Edits to a nanobody against a heavy-metal-associated domain from Massilia

The target was a heavy-metal-associated domain-containing protein from the bacterium Massilia, and the sequence used may represent just one domain of it. The site lay across several β-strands, with an adjoining loop and part of a helix at its margins. The binder was a nanobody (VHH) of 125 residues. All structures and binding outcomes described here came from computation, and none was measured.

Target sequence: MIHQNLQLAGVLDAAGVAKITKALRAIDGVAEAVASDGASRVGIVYDSDSTSAQEIAAVLERAGYPLHDKPKSGGGCCGACGGSGH

Starting nanobody: QVQLVESGGGSVQAGGSLRLSCAASGYTSSILYRGWFRQAPGKEREGVAALHVYFGFTYYADSVKGRFTVSLDNAKNTVYLQMNSLKPEDTALYYCAANKKFPTNPLDDDEYAYWGQGTQVTVSA

Residues are numbered sequentially along each chain, without an antibody numbering scheme. In the starting model, the binder's CDR2 loop supplied most of the contacts, through His52, Tyr54, Phe55, Phe57 and Tyr59, while Phe102 reached in from CDR3. Together they covered a stretch of the target that included His3, Arg25, Glu32, Val34, Ala35, Ser36 and Arg41 to Val45. Each candidate was made from the best design so far, called the baseline, and compared with it. Edits always refer to the binder.

1. When L32N was introduced into the baseline, predicted binding held about steady. The binder's Leu32, in CDR1, had only grazed the target's Glu32, and the asparagine made no lasting contact. Trading a hydrocarbon side chain for an amide probably mattered little because so little contact was at stake. The starting design remained the baseline.

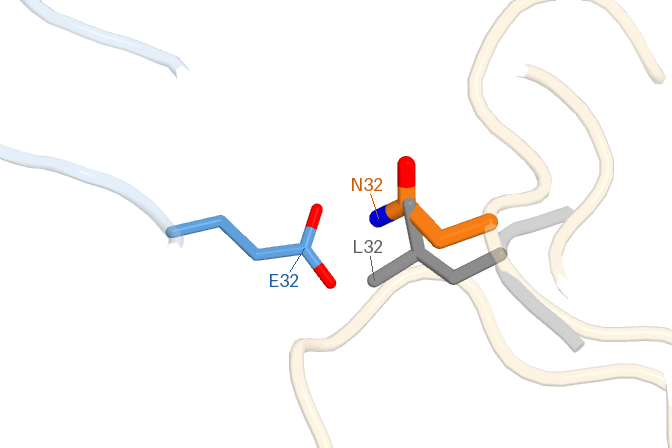
The L32N edit near the target's Glu32, with the old side chain in gray, the new one in orange and target residues in blue. Only one of the repeated predictions is pictured each time, with dashes for its possible hydrogen bonds; the description keeps to bonds found in a majority of the models.

2. Versus the baseline, the F55Q candidate was predicted to be a much weaker binder. Phe55, in CDR2, had lain against the target's His3, Gln4, Asn5, Val34, Gly43, Ile44 and Val45, and its backbone had hydrogen-bonded to Arg41. The glutamine variant could not be placed on the target with confidence. Glycine leaves an open spot on a sheet that a flat ring can cover, and a flexible, polar amide was probably a poor substitute there.

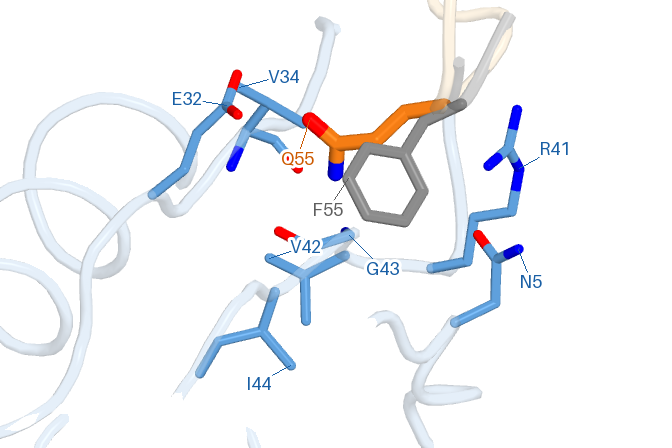
F55Q laid onto the earlier design's pose, with target residues including Asn5, Val34, Gly43 and Ile44.

3. The Y59E candidate was modelled as binding far worse and was dropped. Tyr59, in CDR2, had rested on the target's Ala35 and Ser36 and formed a hydrogen bond to the backbone of Ala35. With glutamate, no reliable pose emerged. A carboxylate offers neither a ring for packing nor a hydrogen-bond donor, and either loss could have contributed.

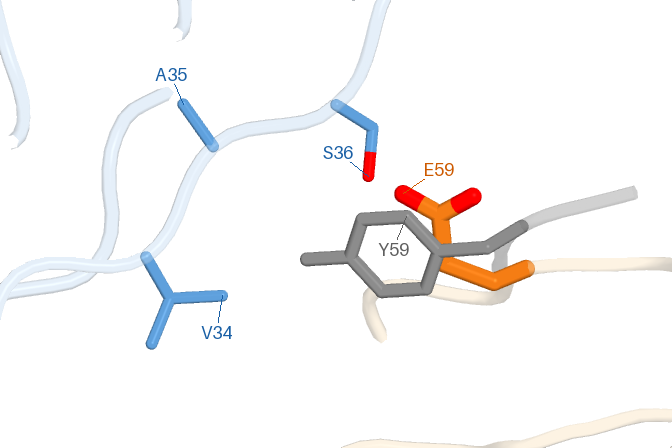
Y59E beside the target's Val34, Ala35 and Ser36.

4. For F57W, the prediction was much worse binding. Phe57, in CDR2, had nestled among the target's Val34, Ala35, Ser36, Ala39, Arg41 and Val42, where the strands meet the loop. The tryptophan variant had no dependable placement. Indole is aromatic too, but its greater width may have exceeded the space available.

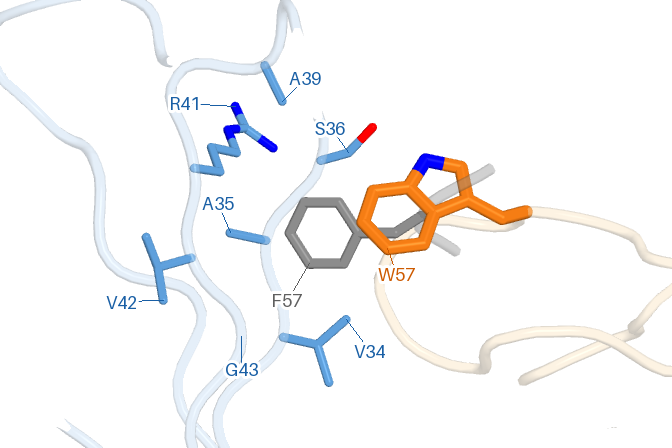
F57W among target residues including Val34, Ser36, Ala39 and Arg41.

5. Applied to the baseline, F57Y was predicted to be highly detrimental to binding. Tyrosine kept the ring that had packed between the target's Val34 and Arg41 and added only a hydroxyl, yet the model of the complex became uncertain. The ring's tip may have had no room for the extra group, or no hydrogen-bonding partner to compensate for burying it.

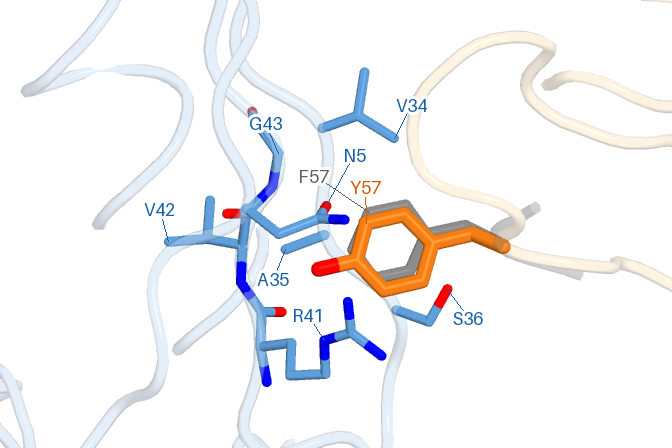
F57Y with target residues including Asn5, Val34, Ser36 and Arg41.

6. With Y54W, the direction of predicted binding was downward. Tyr54, in CDR2, had packed against the target's His3, and the tryptophan variant gave no trustworthy pose. The decline was plain, though smaller than those at positions 55, 57 and 59. A larger ring system may have fitted less well against the histidine.

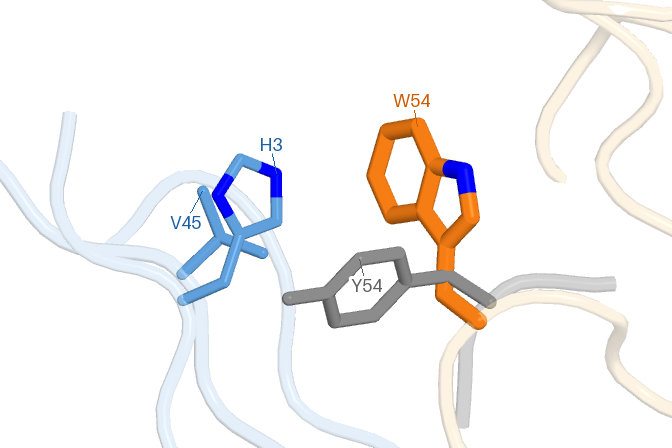
Y54W near the target's His3 and Val45.

7. When F57T was introduced, predicted binding fell sharply. The packing of Phe57 against the target's strands and loop gave way to a complex that could not be modelled confidently. Threonine is short, branched and partly polar, and it probably could not span the hollow that the phenyl ring had occupied.

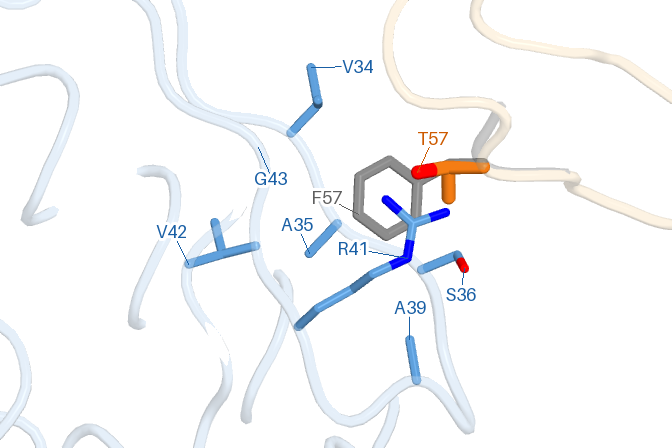
F57T laid onto the earlier design's pose, with target residues including Val34, Ser36 and Arg41.

8. The candidate combining Y54D, G56D and T58Y was predicted to bind far more weakly than the baseline. In CDR2, Tyr54 had packed on the target's His3, while Gly56 and Thr58 had only brushed Arg41 and Ser36, respectively. No credible pose was found for the variant. Aspartate near an arginine can form a salt bridge, but this set also removed one ring, added another and replaced a glycine that may have let the loop turn. The blame could not be assigned to any one edit.

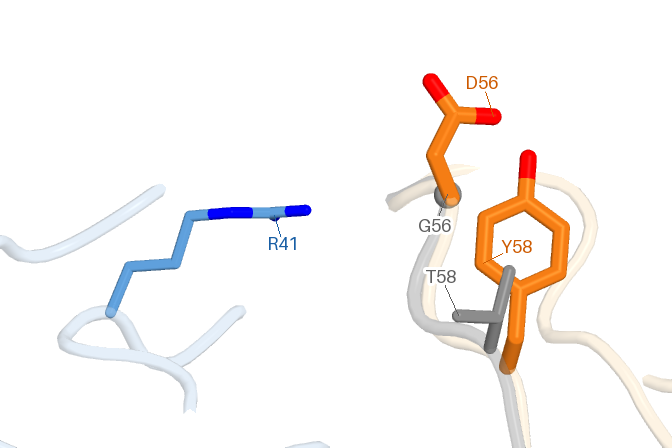
The T58Y and G56D edits, with the target's Arg41.

9. The F57G candidate was computed to bind much worse and was set aside. Glycine removed the entire side chain that had lain on the target's Val34, Ala39 and their neighbours, and the binder's position was left in doubt. An unfilled hollow and a more flexible CDR2 were both plausible causes.

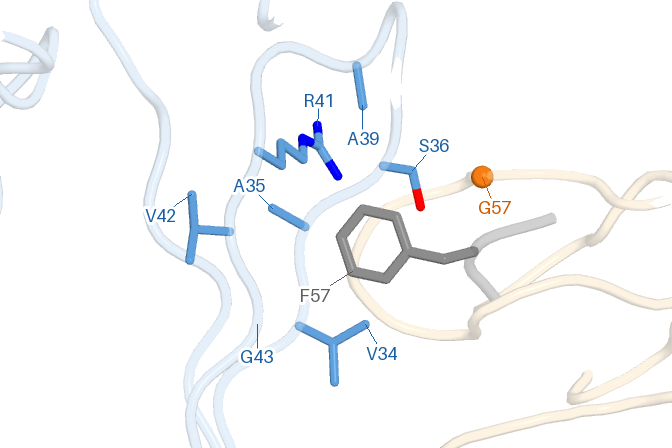
F57G facing target residues including Val34, Ala35, Ala39 and Val42.

10. For F57I, the likely result was far poorer binding. Isoleucine preserved the hydrophobic character of the phenylalanine that had contacted the target's Val34 and Val42, but it produced no convincing pose. It branches close to the backbone and lacks a flat face, which suggested that hydrophobicity alone did not satisfy this part of the target.

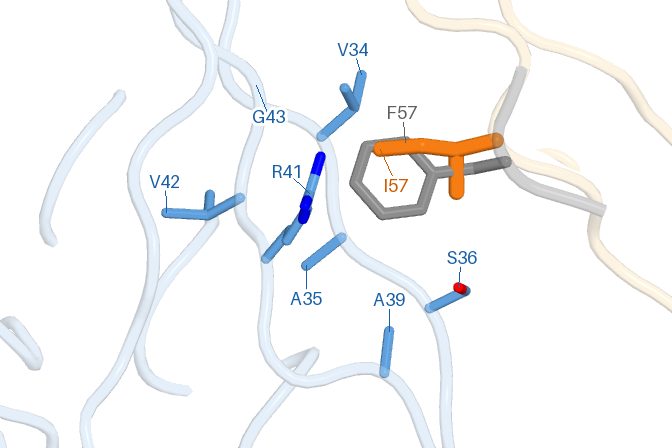
F57I with target residues including Val34, Ser36, Arg41 and Val42.

11. Applied to the baseline, F102K was predicted to be detrimental to binding. Phe102, in CDR3, had packed on the target's Arg25, Glu32 and Val34, and the lysine variant could not be positioned reliably. Lysine might in principle have paired with Glu32, but it gave up the ring's broad surface and could have brought positive charge close to Arg25.

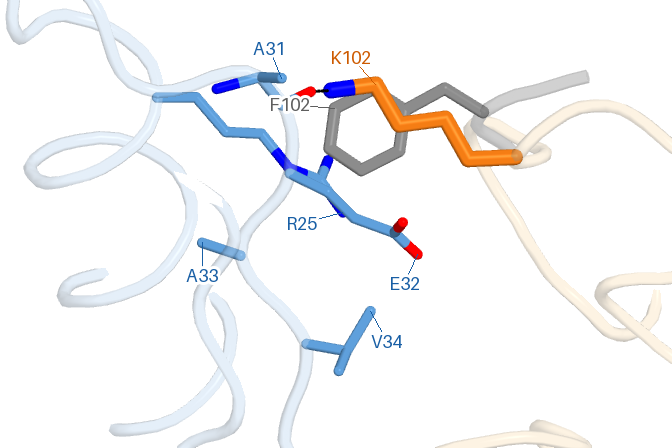
F102K near target residues including Arg25, Glu32 and Val34.

12. With F57L, predicted binding moved steeply downward. Leucine is a common aliphatic stand-in for phenylalanine, yet no secure pose replaced the original packing along the target's Val34 to Ser36 and Arg41. Larger, smaller, more polar and aliphatic replacements had now all fared badly, so the site appeared to select for the particular size and flatness of a phenyl ring. The starting design was still the baseline.

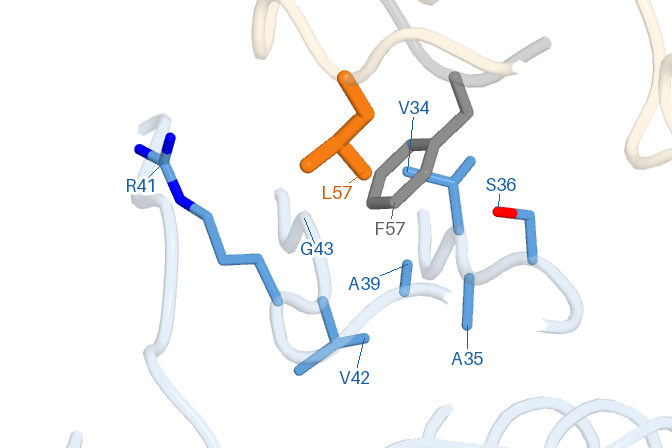
F57L among target residues including Val34, Ala35, Ser36 and Arg41.

13. When L32N, K101R and P103L were introduced together, predicted binding improved. The contacts did not explain why. Asn32 in CDR1 lost the leucine's glancing touch on the target's Glu32, position 101 in CDR3 had no stable contact as lysine or arginine, and Leu103 only skimmed the target's Arg25, as proline had. Replacing proline frees a backbone NH and can reshape a loop, but that edit was never tested alone. Since L32N by itself had been neutral, the gain presumably involved one or both CDR3 edits, perhaps in combination with it. All three were carried into the new baseline.

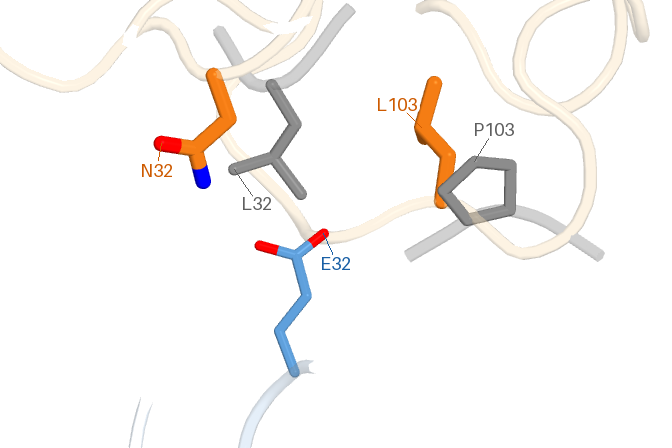
The P103L and L32N edits, with the target's Glu32.

14. Versus that baseline, the N99T candidate was probably the stronger binder. Neither asparagine nor threonine at this CDR3 position held a steady contact with the target, so any effect was presumably indirect. A β-branched side chain restricts the backbone and might have helped to set the loop's shape. N99T was kept, and this candidate became the baseline.

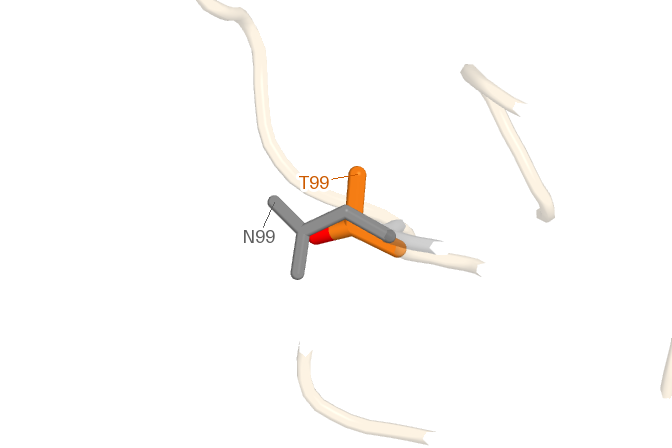
N99T, with no target residue close enough to be drawn.

15. The Y33D candidate was predicted to bind far worse and was discarded. Tyr33, in CDR1, had hydrogen-bonded to the target's Glu32, whereas aspartate put a negative charge next to that carboxylate. A hydrogen bond to Glu32 that the binder's Asn32 had formed in the current baseline also disappeared, although the binder's His52 gained packing against the glutamate. Repulsion together with the lost hydrogen bonds offered a likely explanation.

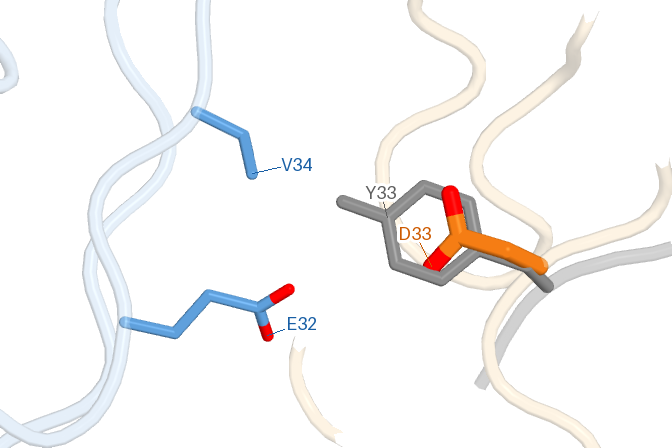
Y33D beside the target's Glu32 and Val34.

16. For Y54N, the expectation was worse binding. Where the binder's Tyr54 had packed on the target's His3, the smaller asparagine hardly reached it. Tryptophan had also lost ground here, so size alone did not account for the preference, and tyrosine seemed the best match in shape among those tried. The baseline was unchanged.

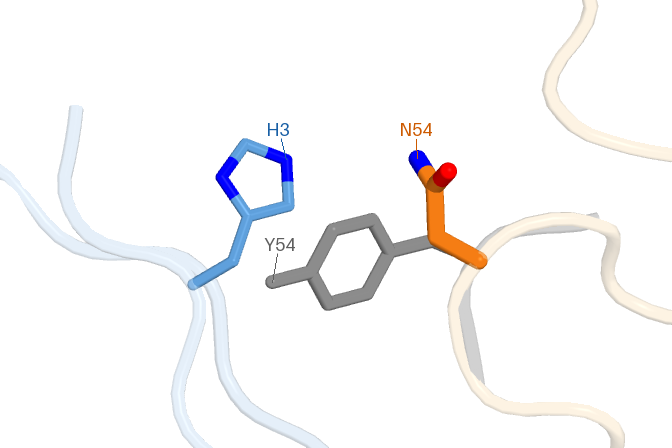
Y54N next to the target's His3.

17. Applied to the baseline, Y33W was predicted to be strongly beneficial for binding. Tryptophan kept the hydrogen bond that tyrosine had made to the target's Glu32 and added packing against Glu32 and Val34. CDR3 also engaged more closely: Phe102 gained contact with the target's Val45, the backbone of Leu103 hydrogen-bonded to Glu32, and Thr104 settled against Arg25. Indole combines an NH donor with a broad nonpolar face, which plausibly suited a carboxylate lying beside a valine. This candidate became the baseline.

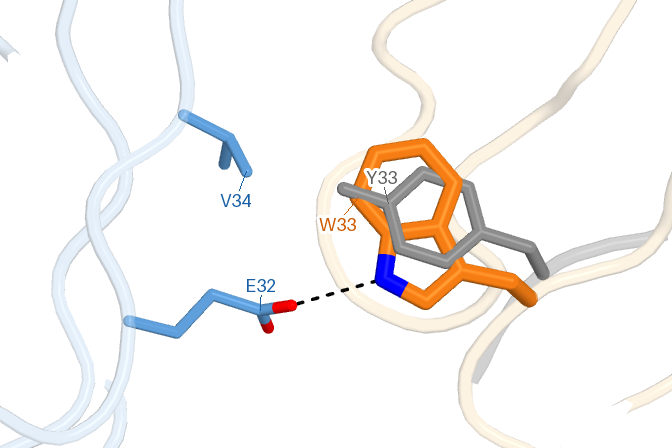
Y33W with the target's Glu32 and Val34.

18. With S29F, W33Y and V53T together, predicted binding turned sharply downward. Position 29 in CDR1 and position 53 in CDR2 had no persistent target contact before or after. The restored Tyr33 still hydrogen-bonded to the target's Glu32 but lacked the tryptophan's packing on Glu32 and Val34, and the binder's Phe102 lost touch with the target's Val45. Reversing Y33W was the likeliest cause, given the preceding candidate, although the other edits may have contributed. None was kept.

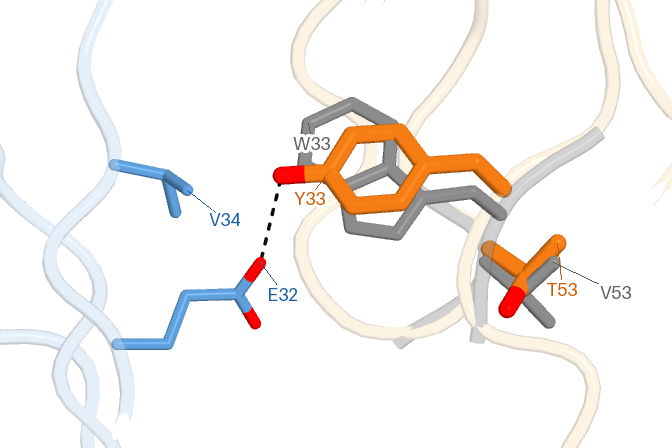
The W33Y and V53T edits, with the target's Glu32 and Val34.

The best design overall was candidate 17, which carried L32N, Y33W, N99T, K101R and P103L. It was predicted to bind far better than the starting nanobody, and its interface was modelled with confidence.

Final nanobody: QVQLVESGGGSVQAGGSLRLSCAASGYTSSINWRGWFRQAPGKEREGVAALHVYFGFTYYADSVKGRFTVSLDNAKNTVYLQMNSLKPEDTALYYCAATKRFLTNPLDDDEYAYWGQGTQVTVSA

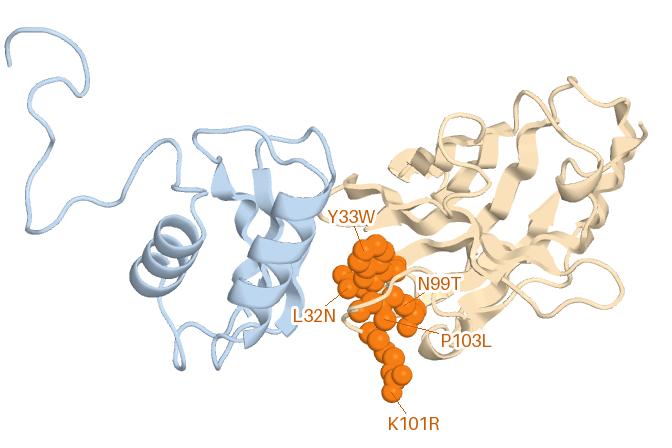
The whole final complex, with the target in pale blue, the binder in pale orange and the side chains that differ from the start as orange spheres.

The predictions favored an aromatic CDR2 laid across the target's strands and adjoining loop. Phe55 covered the region around Gly43, and Phe57 fitted between Val34 and Arg41, where no tested substitute was tolerated. Tyr54 packed on His3, and Tyr59 hydrogen-bonded to the backbone of Ala35. In CDR3, phenylalanine was preferred to lysine at position 102 and finally lay against the target's Ala31, Glu32 and Val45.

Around the target's Glu32, the models favored hydrogen-bond donors, supplied by the binder's Asn32, Trp33, His52 and the backbone of Leu103. Tryptophan was the best residue tried at position 33, apparently because it also packed on the target's Val34. Thr99, and the set of Asn32, Arg101 and Leu103, accompanied predicted gains whose causes remained unclear. The changes to avoid, by these predictions, were a negative charge beside the target's Glu32, polar or charged chains in place of the contacting rings, and even conservative replacements of the binder's Phe57.